# Substitutions in a minibinder against a response regulatory domain

The target was a response regulatory domain-containing protein from Mesangiospermae.

Target sequence: MAAGRMGLGGEGSASPPPHVLAVDDSSVDRAVIASILRSSQFRVTAVDSGKRALELLGSEPNVSMIITDYWMPEMTGYELLKKVKESSRLKEIPVVIMSSENVPTRINRCLEEGAEDFLLKPVRPADVSRLCSRVLR

Starting binder sequence: SSFFDSLDEVYDGFEEQLRSEAPNQKIFDILLKMLTDFFKAARDYFEAEADKLTEKEMYNIFLLKLTEFQKIIKKELKRLINQ

Backbone model:
């Protein structure tokens, strides 16, 4: 039973759950990824643009991972990746790119720019488990 | 708890999308009924199967059905706009 967990797990001395910033301009896809991440014990902030993501990164000190859609208006996930990796403060944050398209040259370009991983949509619980075991341990 | 809370969250995201895409209230109401029926059926199914499925299995099944539903609702939106 999970009773001890509910009564004792809340506050104070335990490490806070890892904070993931999810970026996707699709309200459905944003809800899906946030749901799966929260079910995997992450604290999730979900935003609808790369610009909003950069604003939050400017004020939020402890983002453990960024997961972003590739195609977004005004600032693609690739452009967001580059801005994160160009920042001396932010460059150590793992960035995962999501896309509905399996395009090898695009995948390779993202990885060459320092993306931690590239995932095909829909992102599944197994994908998140794999990210946890590799990136946030 | 977290899977069933997720159904509510995805419903809300989908409603937001339909509100932005439907050109008028009449079309929105038609699509919203389809959405509500889909999510009610999904909830009823997973509640009935909850003792047989892990949370991962519920997510995997739901994501497949959601993908198919998204195709159906996009096609219906196009049909309604072209009437």
């Amino acid at each position: 039973m999970a009773a001890g967990r509910m009564g004792l797990g809340g506050e104070g001395s335990a490490s806070p759950p890892p904070h993931v910033l999810a970026v996707d301009d699709s309200s459905v896809d944003r809800a899906v990824i946030a749901s799966i991440l929260r079910s995997s014990q992450f604290r999730v902030t979900a935003v609808d643009s790369g610009k909003r993501a950069l604003e939050l990164l400017g004020s939020e000190p402890n983002v453990s991972m960024i997961i972003t859609d590739y195609w977004m208006p005004e600032m693609t996930g690739y452009e967001l990746l580059k801005k994160v990796k160009e920042s001396s403060r932010l460059k150590e944050i793992p960035v995962v790119i999501m896309s509905s398209e399996n395009v090898p040259t695009r995948i390779n370009r993202c990885l060459e720019e320092g993306a931690e991983d590239f995932l095909l949509k829909p992102v599944r619980p197994a994908d998140v488990s794999r990210l946890c075991s590799r990136v946030l341990r | 708890s977290s899977f069933f809370d997720s159904l509510d969250e995805v419903y809300d995201g989908f409603e937001e999308q339909l509100r932005s895409e439907a050109p008028n209230q009449k079309i929105f109401d038609i699509l919203l009924k389809m959405l509500t029926d889909f999510f009610k059926a999904a909830r009823d199914y997973f509640e009935a199967e909850a003792d047989k499925l892990t949370e991962k299995e519920m997510y995997n099944i739901f994501l497949l059905k959601l993908t198919e539903f998204q195709k159906i609702i996009k096609k219906e939106l196009k049909r309604l706009i072209n009437q």

All structures and outcomes described here were computed predictions rather than measurements.

## Step 1: L63->E

L63, in binder helix 3, lay against target R124. The L63->E variant was predicted to bind far less strongly than the incumbent, at this point the starting design. It could not be placed reliably on the target. Although glutamate can pair with arginine, this position probably needed leucine's nonpolar surface.

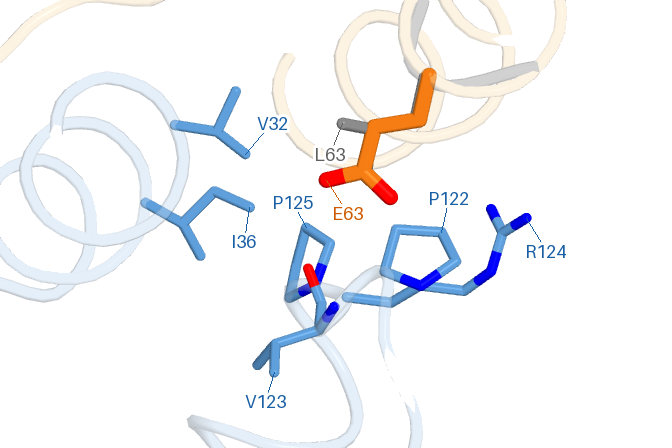
L63->E laid onto the earlier design's pose, with the old side chain gray, the new one orange and target residues, including P122, R124 and P125, blue. The close-ups each come from a single predicted structure, whose polar contacts are dashed; the discussion ignores those that don't recur across predictions.

## Step 2: Q17->V

Q17, in binder helix 1, rested on target V28. The Q17->V variant bound far worse in the prediction. No dependable binding mode emerged, perhaps because the short, branched valine lacked glutamine's reach and suited the helix less well.

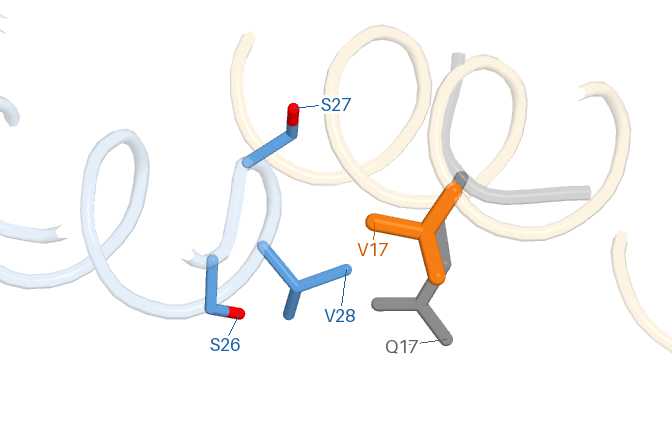
Q17->V beside target S26, S27 and V28.

## Step 3: Y59->N

Y59, in binder helix 3, covered target I36, S39 and P125. With Y59->N in place, the binder was predicted to fall far short of the incumbent. Its placement became uncertain, suggesting that a small polar amide could not replace an aromatic ring on this largely nonpolar patch.

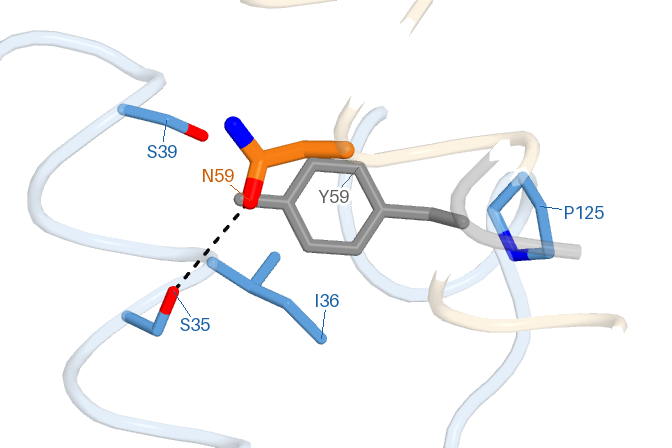
Y59->N with target S35, I36, S39 and P125.

## Step 4: S6->F

S6, in binder helix 1, only grazed target S35. S6->F yielded a firmer predicted grip, and the variant became the incumbent. The ring lay across target V32, S35 and I36, probably burying hydrophobic surface beyond serine's reach. Among other shifts, binder E16 gained a salt bridge to target R30 and binder L63 reached target P122, while binder V10 and K56 lost contact with target A31 and P125, respectively.

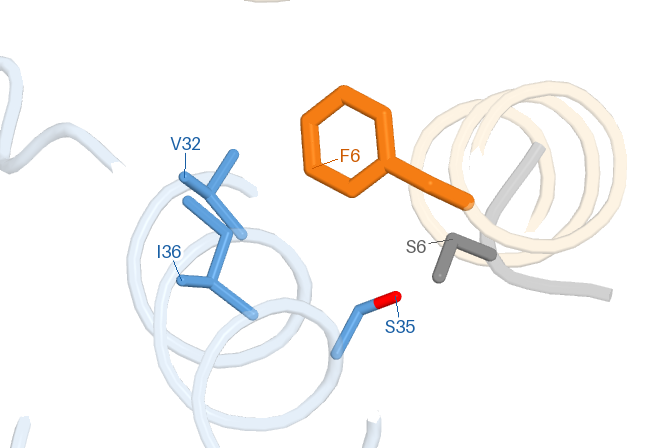
S6->F with target V32, S35 and I36.

## Step 5: D29->N

The binder's D29, in helix 2, made no lasting contact with the target. D29->N brought essentially no change in predicted binding and was not retained. Asparagine also stayed clear of the target, which likely explained why the charge mattered little.

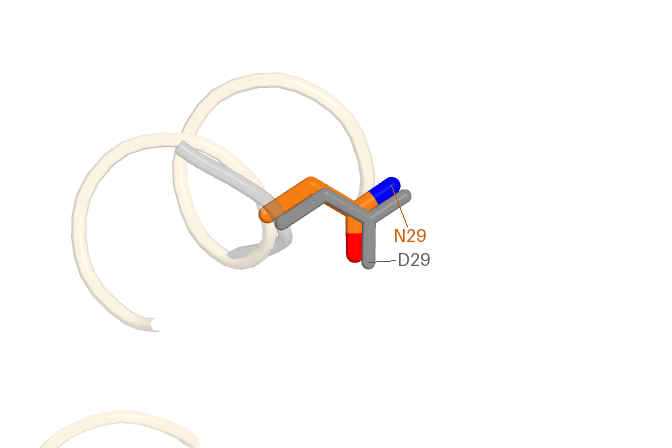
Binder D29->N, with no target residue close enough to draw.

## Step 6: E16->N

E16, in binder helix 1, touched target S27 and paired with target R30. The E16->N variant was predicted to bind less strongly than the incumbent. Asparagine merely brushed S27, the salt bridge disappeared, and binder Q17 lost its backbone hydrogen bond with target S27. The shorter side chain may have loosened the fit around that serine.

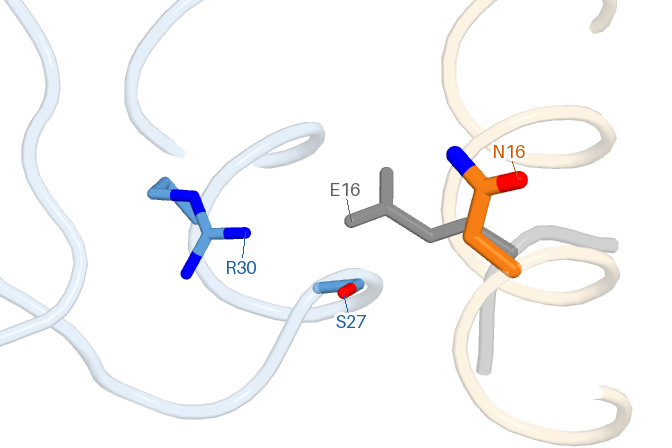
E16->N beside target S27 and R30.

## Step 7: Q70->R

Q70, in binder helix 3, scarcely reached target V28 and D29. The Q70->R variant was computed to bind far better and became the incumbent, with F6 retained. Arginine settled against V28 and formed a salt bridge with the target's D29. Its long aliphatic stem and positive tip apparently suited these adjacent nonpolar and acidic residues.

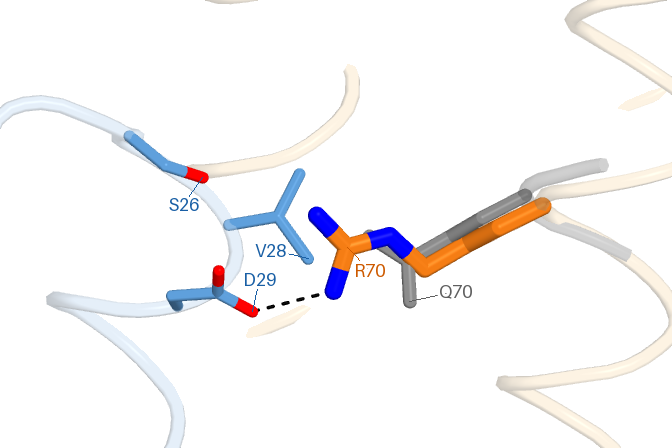
Q70->R with target S26, V28 and D29.

## Step 8: E16->F

Binder E16 still met target S27 and bridged to target R30. With E16->F in place, the modelled binder underperformed the incumbent. Phenylalanine kept contact with S27 but offered no salt bridge, and the backbone hydrogen bond between binder Q17 and target S27 was again lost. The bulky ring may have disturbed the local geometry.

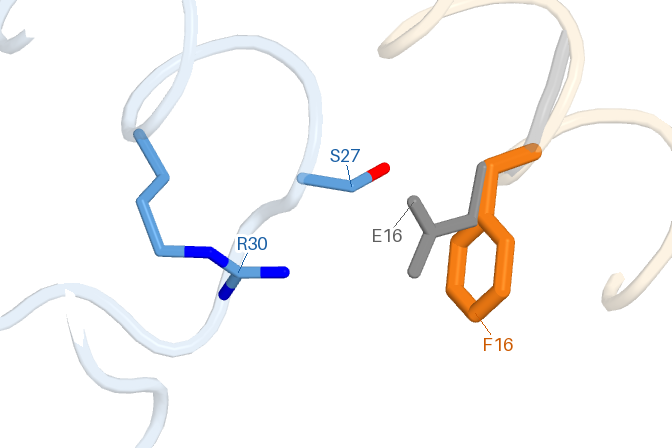
E16->F beside target S27 and R30.

## Step 9: R70->P

Binder R70 leaned on target V28 and paired with target D29. R70->P yielded a binder predicted to grip far less firmly than the incumbent. No convincing complex was obtained. Proline removed both charge and reach and, lacking a backbone amide hydrogen, may also have distorted helix 3.

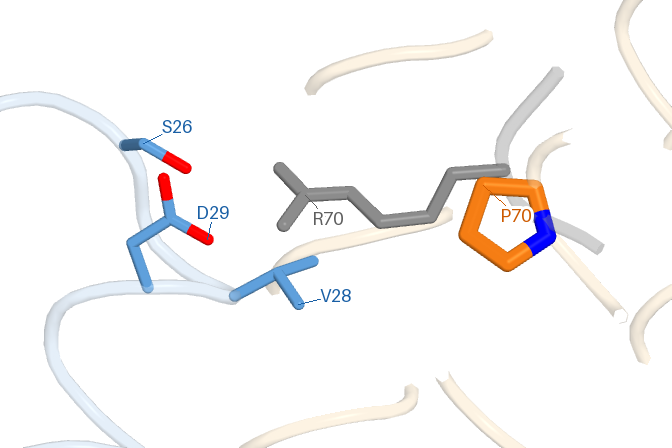
R70->P with target S26, V28 and D29.

## Step 10: E9->I

E9, in binder helix 1, formed a hydrogen bond with target S35. E9->I gave a worse binder in the prediction. Isoleucine made contact with target A31 and S35, but this packing apparently did not compensate for the lost hydrogen bond.

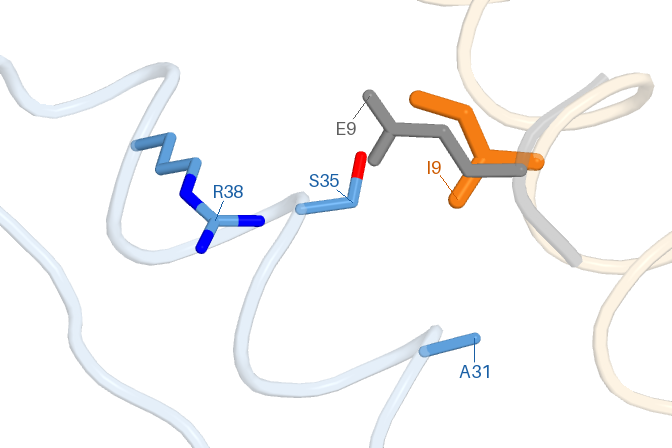
E9->I with target A31, S35 and R38.

## Step 11: F6->I

Binder F6 spanned target V32, S35 and I36. The F6->I variant was expected to bind much less strongly than the incumbent. Isoleucine reached only S35, and binder L63 lost contact with target P122. Hydrophobicity alone thus seemed insufficient without the ring's size.

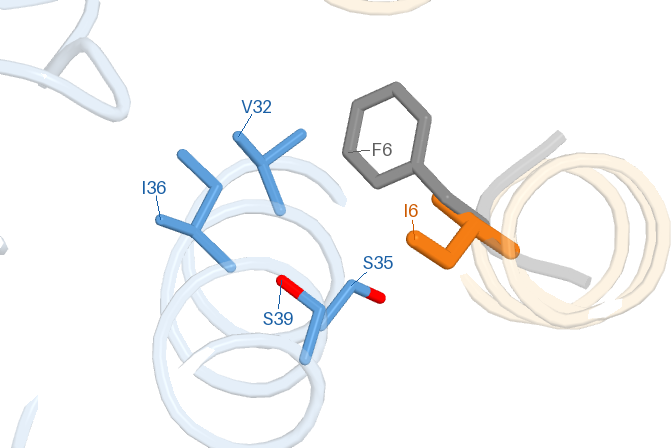
F6->I with target V32, S35, I36 and S39.

## Step 12: F6->V

The same ring, lying on target V32, S35 and I36, was next exchanged for valine. The F6->V variant was modelled as binding far worse than the incumbent. Valine touched only S35, and binder L63 again lost target P122. Binder E9 traded its hydrogen bond with target S35 for a salt bridge with target R38, and binder V10 regained target A31, but neither shift appeared to offset the missing ring.

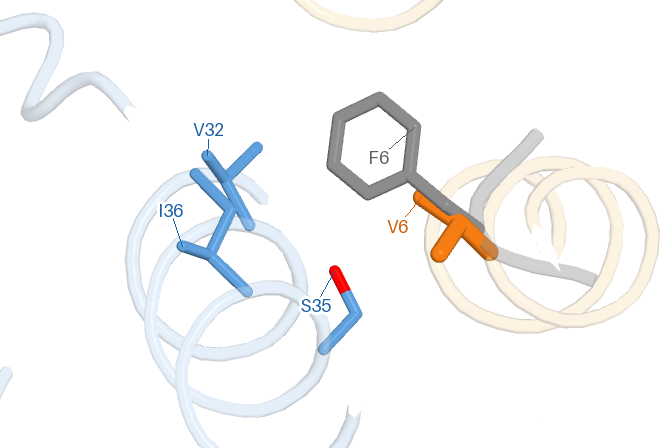
F6->V with target V32, S35 and I36.

## Step 13: L64->D

L64, in binder helix 3, had no persistent partner on the target. With L64->D in place, the binder was predicted to outbind the incumbent, and D64 was carried forward alongside F6 and R70. Aspartate formed a salt bridge with target R124, plausibly complementing the packing of binder L63 against the same arginine.

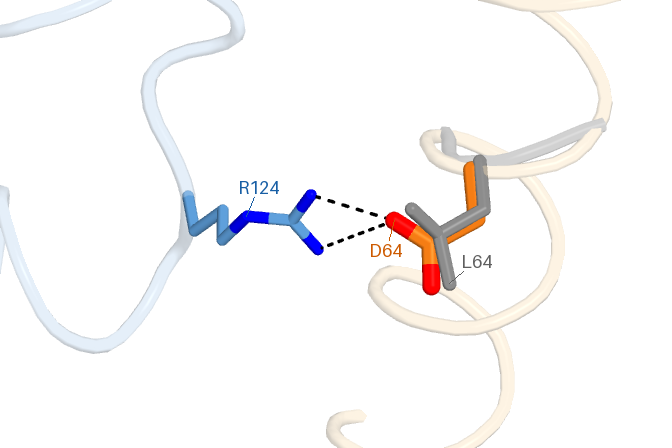
L64->D beside target R124.

## Step 14: Y59->L

Binder Y59 now rested on target I36 and P125. Y59->L yielded a looser predicted grip than the incumbent's. Leucine held only P125, and binder F6 also lost target I36, although binder K56 regained target P125. The smaller side chain probably filled this patch incompletely.

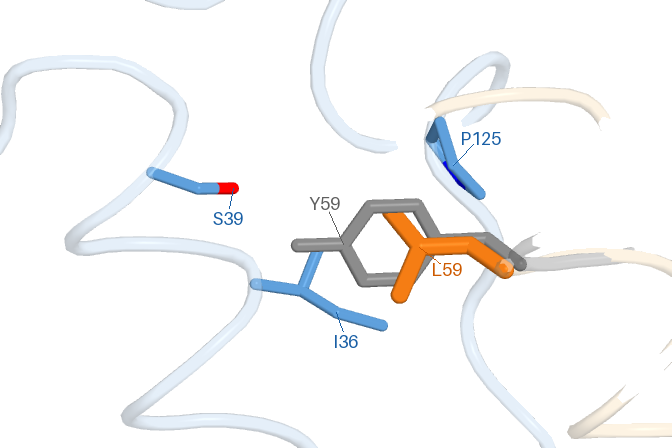
Y59->L with target I36, S39 and P125.

## Step 15: S2->N

S2, in binder helix 1, made only glancing contact with target S39. S2->N left predicted binding about the same and was not kept. Asparagine sat more fully against S39, but this contact seemed to contribute little.

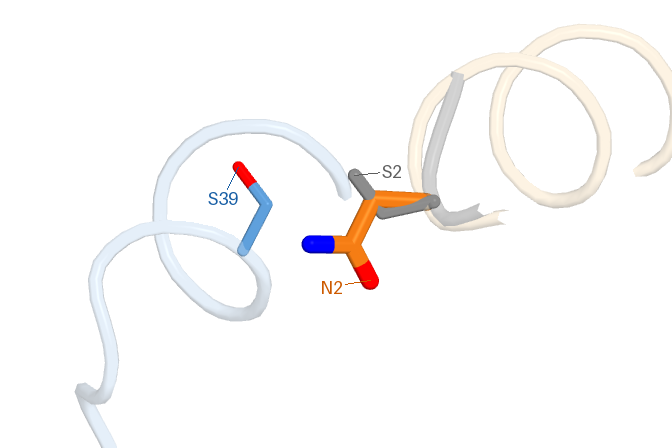
S2->N beside target S39.

## Step 16: D64->F

Binder D64 formed a salt bridge with target R124. The D64->F variant was predicted to bind less strongly than the incumbent. Phenylalanine found no stable contact, although binder E9 gained packing against target S35. The lost charge pair was the likely cause, since neither leucine nor phenylalanine engaged the target from here.

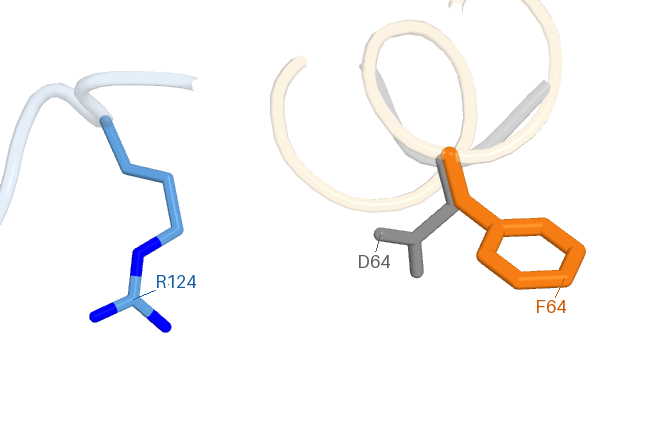
D64->F beside target R124.

## Step 17: E16->L

Binder E16 remained against target S27 and paired with target R30. The E16->L variant was computed to bind about as well as the incumbent, which stayed in place. Leucine kept the S27 contact without the salt bridge, and binder R70 gained a hydrogen bond to target S26. Unlike asparagine and phenylalanine, leucine preserved the backbone hydrogen bond between binder Q17 and target S27, suggesting that local fit mattered more than charge.

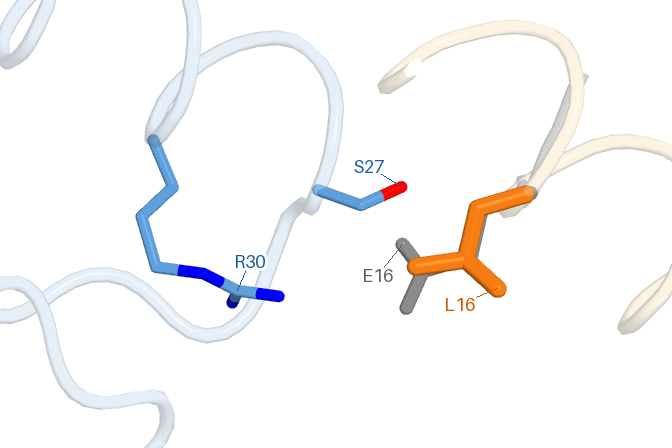
E16->L beside target S27 and R30.

## The final design: S6->F/L64->D/Q70->R

The best design overall carried S6->F/L64->D/Q70->R. It was predicted to bind far better than the starting design, and its interface was modelled with confidence.

Final binder sequence: SSFFDFLDEVYDGFEEQLRSEAPNQKIFDILLKMLTDFFKAARDYFEAEADKLTEKEMYNIFLDKLTEFRKIIKKELKRLINQ

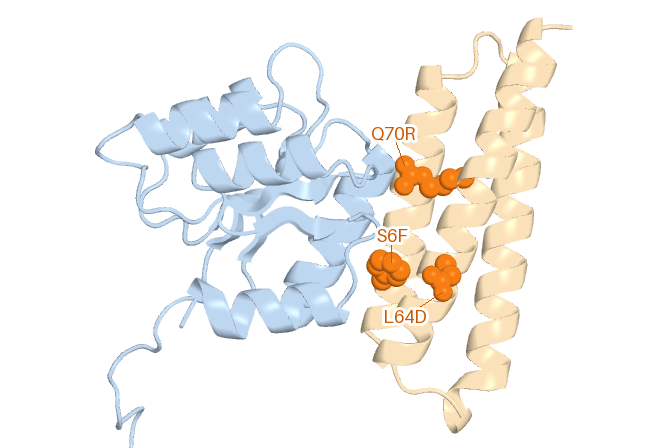
The whole final complex, with the target pale blue, the binder pale orange and the side chains that differ from the start as orange spheres.

## What the target wants from a binder

The predictions favored aromatic residues on the target's nonpolar surface: binder F6 across target V32, S35 and I36, and binder Y59 on target I36 and P125. They also favored complementary charges, with binder R70 meeting target D29 while resting on target V28, and binder D64 meeting target R124.

In support, the preferred binder kept nonpolar L63 against target P122 and R124, hydrogen-bonding E9 at target S35, and the long, polar Q17 at target S27 and V28. Binder position 16 accepted glutamate or leucine. Binder V10, G13 and F14 also contacted the target but were never varied.

Within the binder, the predictions argued against smaller side chains at positions 6 and 59, isoleucine at 9, asparagine or phenylalanine at 16, valine at 17, glutamate at 63, hydrophobic residues at 64 and proline at 70.